The target was Thf1, a protein from the cyanobacterium Parasynechococcus marenigrum. Its binding site joined two distant stretches of the chain: a loop and the start of a helix near the N terminus, and a long helical segment near the C terminus.

Target sequence: MAERHTIADSKRAFHQAFPHVIAPLYRRIADELLVELHLLSHQATFQANSLFAVGLKTVFERFTQGYRPMEHPAALLSALCSSNGFDDEQLKQAAQHCLQDAEGHSDDAFQSWLKEQSLSDGAHYSRLMAVGLLALLEASSDESDASSLRQRAVKLSVDLGLPAERVEKDLTVFSSNSERMEQAVELMQETLAADRRKKEKRLAEAAESTAG

Starting design, a minibinder of 81 residues: SKEIIKKILKKAKEYSIKTAAYAALQIAVAENYEPLAEMIKKFFEENGGDDDSEENYEILEEILENLSEEELEIVLEYIEN

Predicted structure:
Amino acid sequence: MAERHTIADSKRAFHQAFPHVIAPLYRRIADELLVELHLLSHQATFQANSLFAVGLKTVFERFTQGYRPMEHPAALLSALCSSNGFDDEQLKQAAQHCLQDAEGHSDDAFQSWLKEQSLSDGAHYSRLMAVGLLALLEASSDESDASSLRQRAVKLSVDLGLPAERVEKDLTVFSSNSERMEQAVELMQETLAADRRKKEKRLAEAAESTAG
Amino acid sequence: SKEIIKKILKKAKEYSIKTAAYAALQIAVAENYEPLAEMIKKFFEENGGDDDSEENYEILEEILENLSEEELEIVLEYIEN
Repeated sequence: MAERHTIADSKRAFHQAFPHVIAPLYRRIADELLVELHLLSHQATFQANSLFAVGLKTVFERFTQGYRPMEHPAALLSALCSSNGFDDEQLKQAAQHCLQDAEGHSDDAFQSWLKEQSLSDGAHYSRLMAVGLLALLEASSDESDASSLRQRAVKLSVDLGLPAERVEKDLTVFSSNSERMEQAVELMQETLAADRRKKEKRLAEAAESTAG
Repeated sequence: SKEIIKKILKKAKEYSIKTAAYAALQIAVAENYEPLAEMIKKFFEENGGDDDSEENYEILEEILENLSEEELEIVLEYIEN
């Protein structure tokens, strides 16, 4: 058995792979994902299945929206994965294929397909699997009501061997945090836009004074 | 923590008041410090930190005084890179 990769080892590998300062708005999310992936990599019964891949993509994209510079999110996700022994490109491609396939399914065909993603007895649950299930339902459904989709995900989790009460709690937290992140990004963007308009107004007024 | 604030103010003279204030805004928003976030948003809307006036440095100092020592280190790290 290889020696255990510690959280300190994961943090060191991460900083070597992503040698940039994380923007403060996104620092907590990155730190939380680093620890989460580290812990999952040490769970002998954890399987990085398609639900996990979709969930990781969804959470990461949702909580890095608005990130500047815009080329850093891809490098950040790659570093989070590689520092914990996950293959970022493989997970990204699996997630993309699953989301594309979900768009082509009817509700009955979708449920049949999802049963192939069932957790075996004793397999380790991750909240990222719950988010992945929700994201696939969103992709396969014309339903836009978030509460209805969340309720459907909880019901389907029973058929998939996922712990429904944990799925419900995890999706409630995800929805609340997602709303908070959207509001945060909007506020940051509005502040920058307002600052830019004020600067443009001052420059225009200075030009008028010089011309007069 | 006053020493960290002095370092941040010194760095703001080298780069920009806006960069330091923007880092503080990101923290205030991330931590739900609503009164602080509103103070910083108002600073950008009214002044934008476009000049290096004494008033602008005093406003930045006031903003930074609302942050913990750990949060001040995050601001310092951000503006140094």

Every structure and every verdict on binding here was computed, not measured. At the start, binder helix 2 spanned both stretches, helix 3 lay against target L187, T191 and D195, and helix 5 met target V21, A23, P24 and R27. Each candidate was made from the best design so far, called the parent sequence, and its replacements were carried forward only if it was predicted to do better.

## Candidate 1: E77W+N81F

Binder E77, in helix 5, rested on target V21 and formed a salt bridge with R27, while the binder's terminal N81 also touched V21. The predicted interaction of the E77W+N81F variant probably lost strength against the parent sequence. F81 still met V21, but W77 only grazed its partners, and a second salt bridge, from binder E31 to target R28, disappeared. The rings may have offered too little to replace two charge pairs.

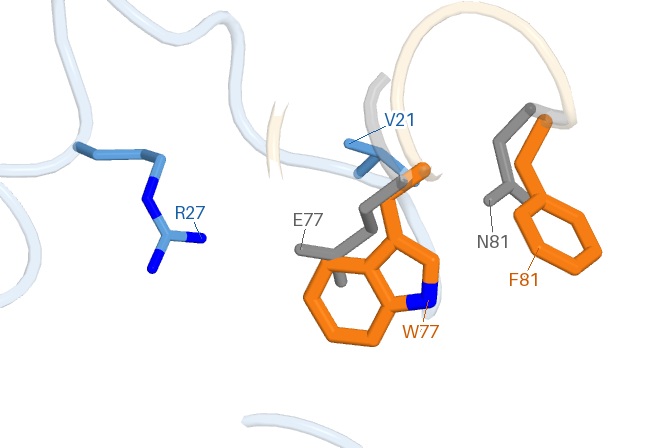
E77W+N81F near target V21 and R27, with old side chains in gray, new ones in orange and target residues in blue. Only one of the repeated predictions is pictured each time, with dashes for its possible hydrogen bonds; the text follows the consensus of the predictions, so the two can differ.

## Candidate 2: I27V+V29L+N81Q

In binder helix 2, I27 brushed target P24, and V29 sat against target L25 and A184. Binder N81 met target V21. I27V+V29L+N81Q was predicted to improve binding and became the parent sequence. V27 and Q81 kept the old contacts, whereas L29 left target L25 and covered A184, L187 and M188. Binder L25 lost contact with M188. Leucine's longer reach into this nonpolar patch was a plausible cause, although it was not tested alone.

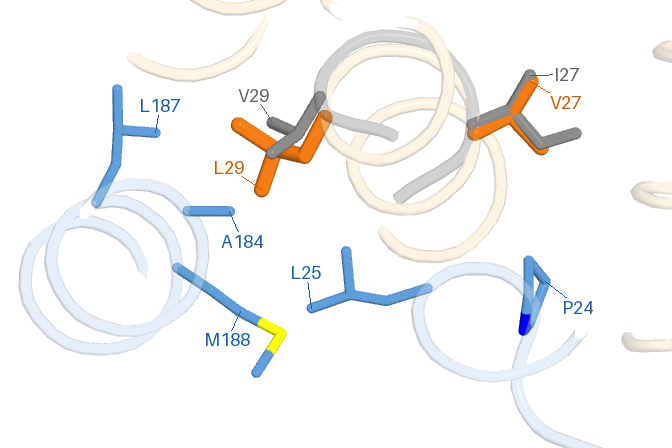
V29L+I27V with target P24, L25, A184, L187 and M188.

## Candidate 3: F44R+Q81W

Binder F44, in helix 3, lay on target T191 and D195, and binder Q81 on target V21. With F44R+Q81W introduced, the predicted affinity held about steady. R44 kept both contacts and formed a salt bridge with D195, while W81 spread over target P19, H20 and V21. Binder Y22 gained hydrogen bonds, but binder K18 lost its own bridge to D195, so one charge pair may simply have displaced another.

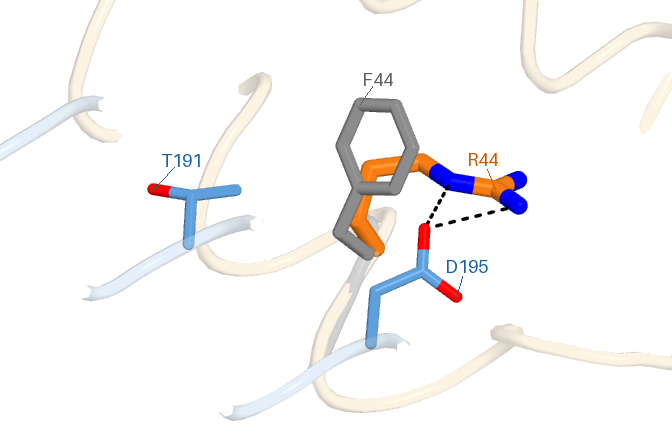
F44R beside target T191 and D195.

## Candidate 4: Q26M+G49N

Binder Q26, in helix 2, nestled against target P24 and L25 and hydrogen bonded to that leucine's backbone. Binder G49, in a loop, skimmed target D195, K199 and R202. The computed interface for Q26M+G49N was far worse than that of the parent sequence, and the binder could not be placed reliably. Methionine resembles glutamine in size but lacks its amide, which made loss of the hydrogen bond a reasonable suspect.

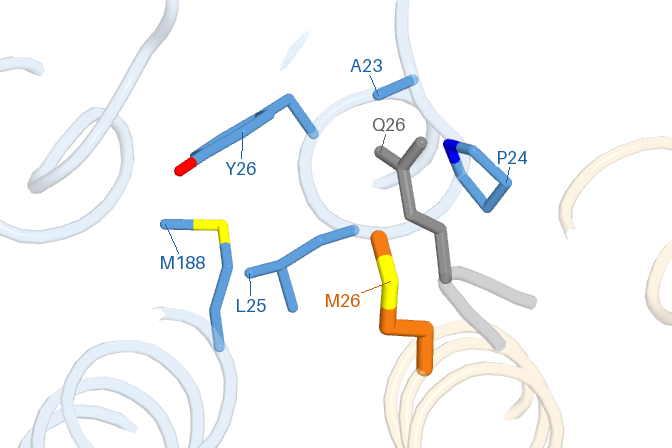
Q26M with target A23, P24, L25, Y26 and M188.

## Candidate 5: I17L+G49P+I74M

Binder I74, in helix 5, pressed on target P24 and R27. The binder's G49 made only glancing contacts, and its I17, in helix 2, no lasting ones. The sequence containing I17L+G49P+I74M was predicted to bind with roughly unchanged tightness. M74 kept both partners, while L17 and P49 had no stable contact. One nonpolar side chain apparently stood in for another at position 74.

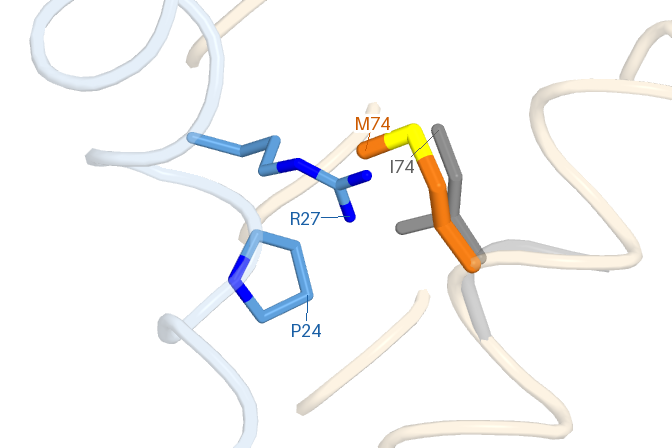
I74M beside target P24 and R27.

## Candidate 6: L25W+Q26F+Q81M

Binder L25, in helix 2, touched target T191, Q26 bonded to the target backbone, and Q81 met target V21. With L25W+Q26F+Q81M, the modelled binder appeared to bind far less tightly. No dependable arrangement emerged. Two adjacent rings may have crowded the interface, and phenylalanine could not supply glutamine's hydrogen bond.

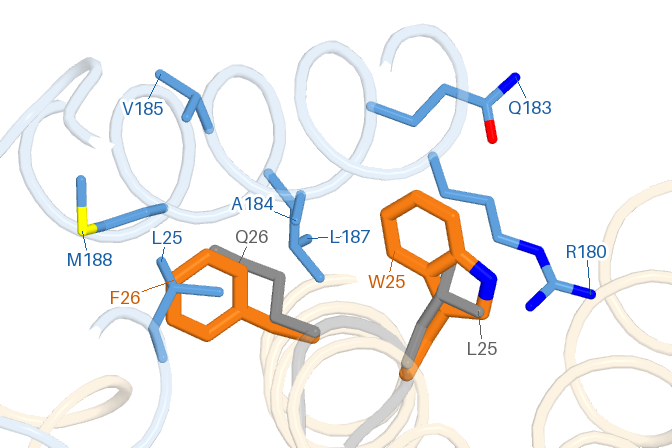
Q26F+L25W with target L25, R180, A184, L187 and M188, the parent overlaid on the candidate's pose.

## Candidate 7: L29Y+E45D+Q81V

Binder L29 covered target A184, L187 and M188. Binder E45, in helix 3, grazed target A194 and K198, and Q81 touched target V21. The predicted interaction of the L29Y+E45D+Q81V variant lost a great deal of strength. Its contacts were too uncertain to interpret, but tyrosine's rigid ring and hydroxyl may have been a poor fit for leucine's nonpolar patch.

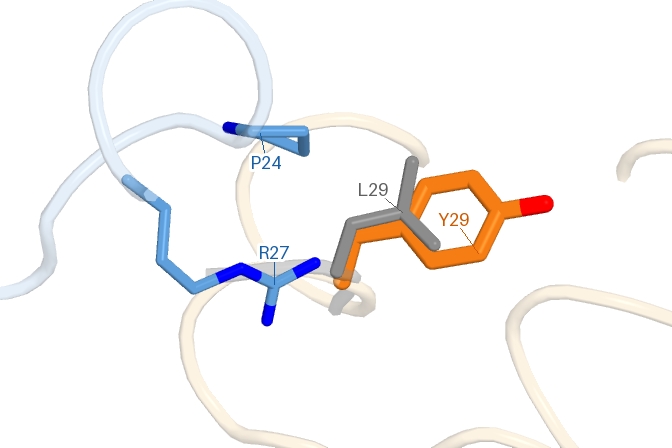
L29Y with target P24 and R27, the parent overlaid on the candidate's pose.

## Candidate 8: Q26D+N32W+I74E

Binder Q26 held target P24 and L25, loop residue N32 brushed target R180, and I74 lay on target P24 and R27. Q26D+N32W+I74E was predicted to impair binding severely. D26 found a salt bridge with target R68, and W32 settled on R180. However, the backbone hydrogen bond from position 26 vanished, E74 left P24, and binder A30 lost target L25 and R28. Placing carboxylates beside the nonpolar P24 and L25 probably cost more than the new contacts returned.

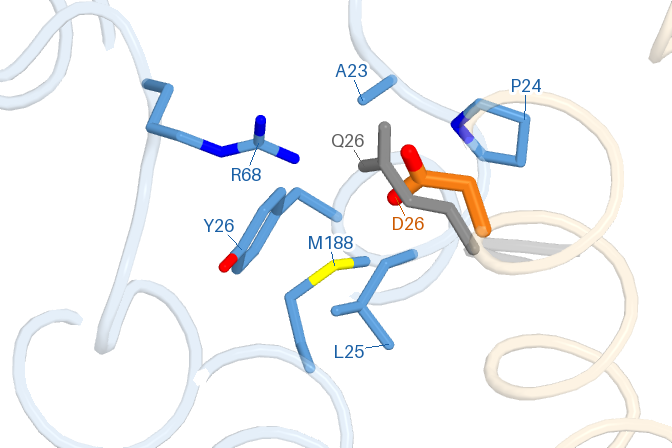
Q26D with target A23, P24, L25, Y26, R68 and M188.

## Candidate 9: Y22E+N47H

Binder Y22, in helix 2, leaned on target M188 and L192, and loop residue N47 lightly touched target D195 and K198. With Y22E+N47H introduced, the computed affinity stayed about level. E22 kept only L192, and H47 had no lasting partner. Binder A30 and K41 lost polar links to target R28 and E190, perhaps offset by a new salt bridge from binder D50 to target K199.

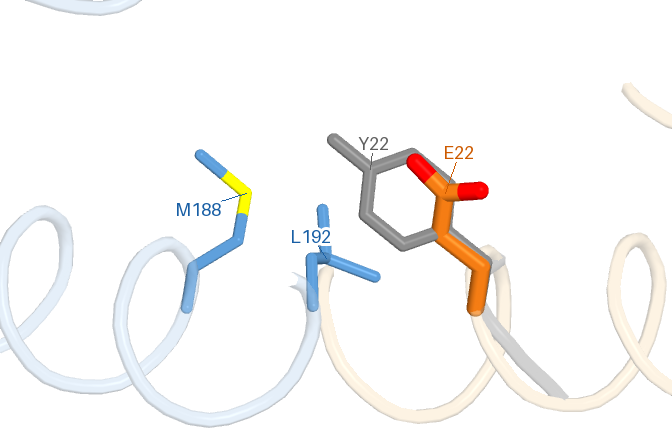
Y22E beside target M188 and L192.

## Candidate 10: L29R+K41S

Binder L29 occupied the nonpolar patch, while K41, in helix 3, lay along target L187 and T191 and paired with E190. The predicted interface for L29R+K41S was far worse than that of the parent sequence. The binder's position became uncertain. Burying arginine's charge could have been costly, as could shortening the lysine, and this candidate alone could not separate the two.

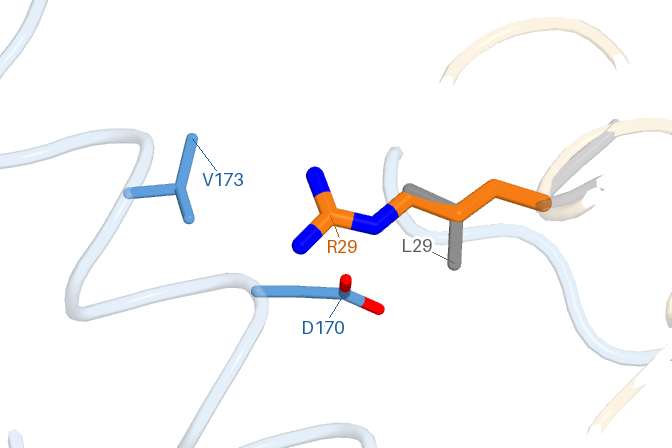
L29R with target D170 and V173, the parent overlaid on the candidate's pose.

## Candidate 11: K41I+E46D+I74Y

Binder K41 met target L187, E190 and T191, and E46, also in helix 3, skimmed target K198. Binder I74 rested on target P24 and R27. The sequence containing K41I+E46D+I74Y was predicted to bind far more loosely. There were no trustworthy contacts to explain this, though a branched residue at 41 or a bulky ring at 74 might have fitted badly.

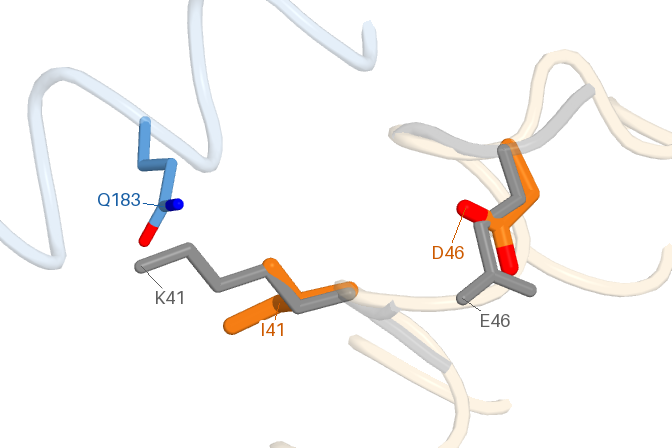
K41I+E46D with target Q183, the parent overlaid on the candidate's pose.

## Candidate 12: L29V+A30M

Binder L29 covered target A184, L187 and M188. Its helix 2 neighbour A30 touched target L25 and hydrogen bonded through its backbone to target R28. With L29V+A30M, the modelled binder appeared to bind less tightly. V29 regained target L25 but lost M188, while M30 made only faint contacts and no hydrogen bond. This suggested that position 29 benefited from leucine's reach, that position 30 had little spare room, or both.

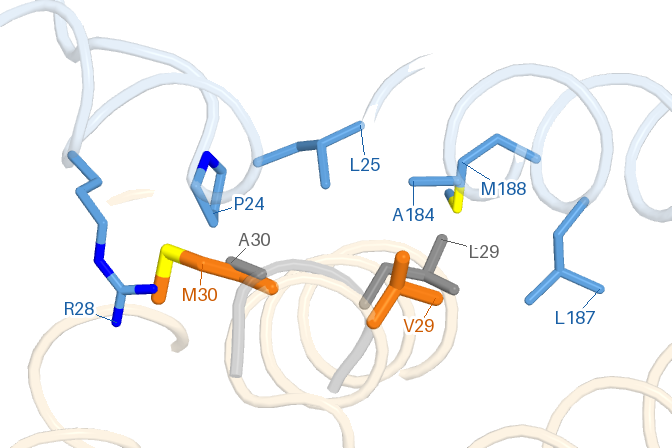
L29V+A30M with target P24, L25, R28, A184, L187 and M188.

## Candidate 13: K41S+G48E

Binder K41 engaged target L187, E190 and T191, and loop residue G48 grazed target D195, K198, K199 and R202. The predicted interaction of the K41S+G48E variant roughly kept the strength of the parent sequence. S41 hydrogen bonded to T191 and the E48 backbone to R202, although binder L29 lost target L187 and M188. Serine thus seemed tolerable at 41, pointing to L29R as the likelier problem in candidate 10.

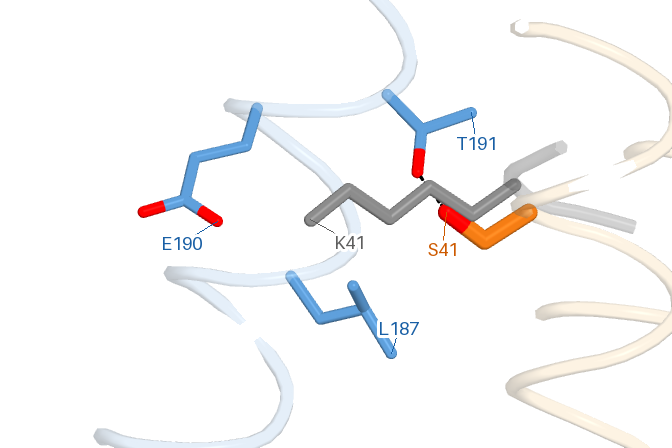
K41S beside target L187, E190 and T191.

## Candidate 14: A30I+E31W+G48E

At the end of binder helix 2, A30 met target L25 and R28, and E31 formed a salt bridge with R28. Binder G48 only skimmed the target. A30I+E31W+G48E was predicted to weaken binding greatly, leaving no reliable placement. Since G48E had been tolerated in candidate 13, crowding at 30 and 31 or loss of the charge pair was the more likely cause.

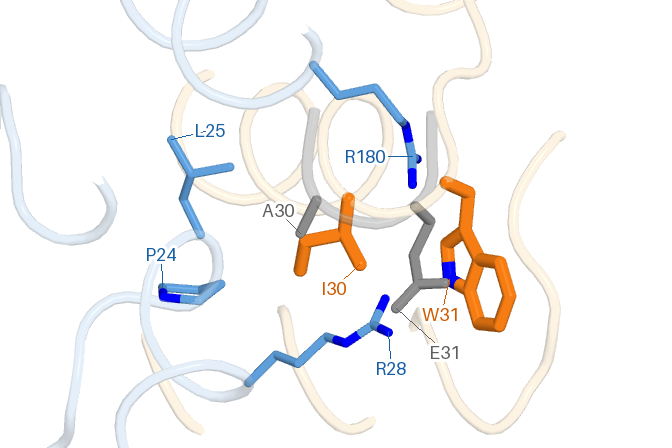
A30I+E31W with target P24, L25, R28 and R180.

## Candidate 15: G48D+G49V

The binder's loop glycines, G48 and G49, both brushed target D195, K199 and R202, and G48 also reached K198. With G48D+G49V introduced, the predicted affinity rose, and this became the parent sequence. D48 lay against R202 and formed a salt bridge with it, V49 merely grazed D195, and the backbone of binder N47 gained a hydrogen bond to K198. An acid probably suited this basic stretch, though replacing two flexible glycines may also have steadied the loop.

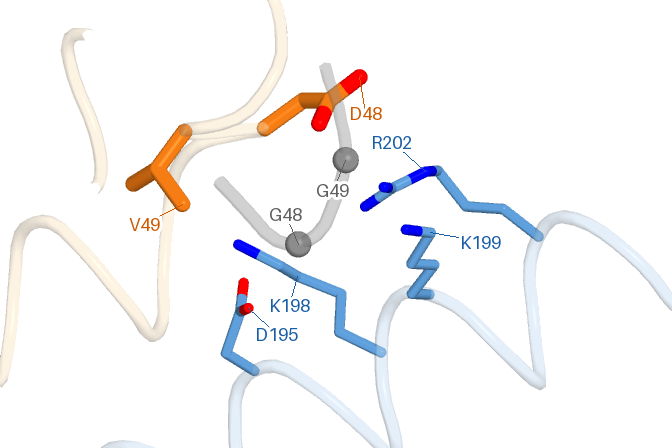
G48D+G49V with target D195, K198, K199 and R202.

## Candidate 16: V49P+S68N+I74M

Binder V49 lightly touched target D195, loop residue S68 had no stable partner, and I74 sat on target P24 and R27. The computed interface for V49P+S68N+I74M was about equal to that of the parent sequence. P49 skimmed target D195 and K198, N68 stayed unengaged, and M74 kept P24 but lost R27. Methionine again seemed acceptable at 74, perhaps because it still covered P24.

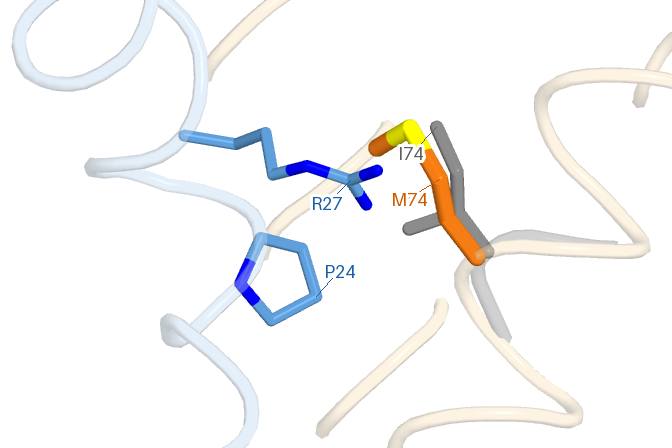
I74M with target P24 and R27.

## Candidate 17: E34M+V49P

Binder E34, in helix 3, made no lasting target contact, and V49 brushed target D195. The sequence containing E34M+V49P was predicted to bind slightly more tightly, and both replacements were kept. M34 just reached target L187, and P49 still only grazed D195. Methionine may have extended the nonpolar contact, but such faint touches did not clearly explain the gain.

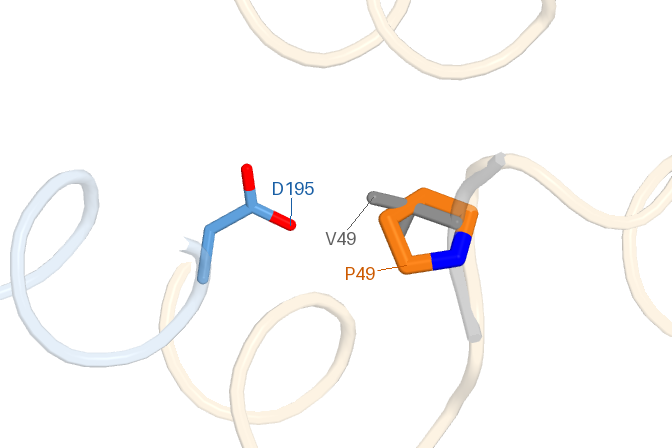
V49P beside target D195.

## What the predictions favored

The best design was candidate 17, predicted to bind far better than the start, from which it differed by I27V+V29L+E34M+G48D+G49P+N81Q.

Final sequence: SKEIIKKILKKAKEYSIKTAAYAALQVALAENYMPLAEMIKKFFEENDPDDDSEENYEILEEILENLSEEELEIVLEYIEQ

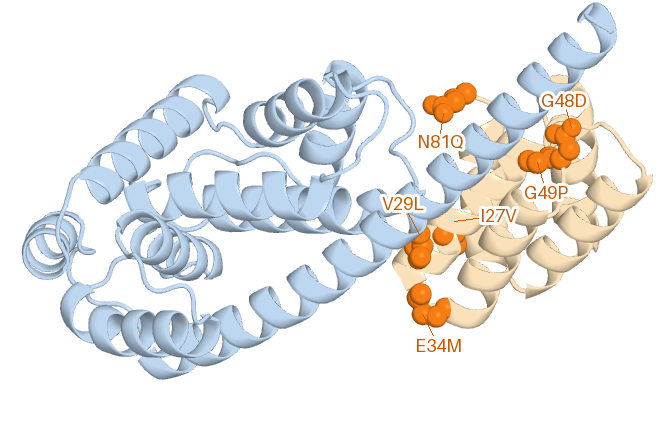
The whole final complex, with the target in pale blue, the binder in pale orange and side chains that differ from the start as orange spheres.

Because replacements came in groups, preferences at single positions remained inferences. The predictions favored a binder centred on helix 2, with glutamine at 26 bonding to the backbone of target L25, leucine at 29 covering target A184, L187 and M188, a small residue at 30, and an acid at 31 facing target R28.

On the flanks, they favored a nonpolar, nonaromatic side chain at binder 74 against target P24, glutamate at 77 for target R27, and aspartate at 48 for target R202, with valine or proline at 49. Binder positions 22, 41, 44 and 81 touched the target but accepted some substitution. The changes to avoid, by these predictions, were removing the amide at 26, putting a charge or ring at 29 or 74, enlarging 30, and trading the acids at 31 and 77 for tryptophan.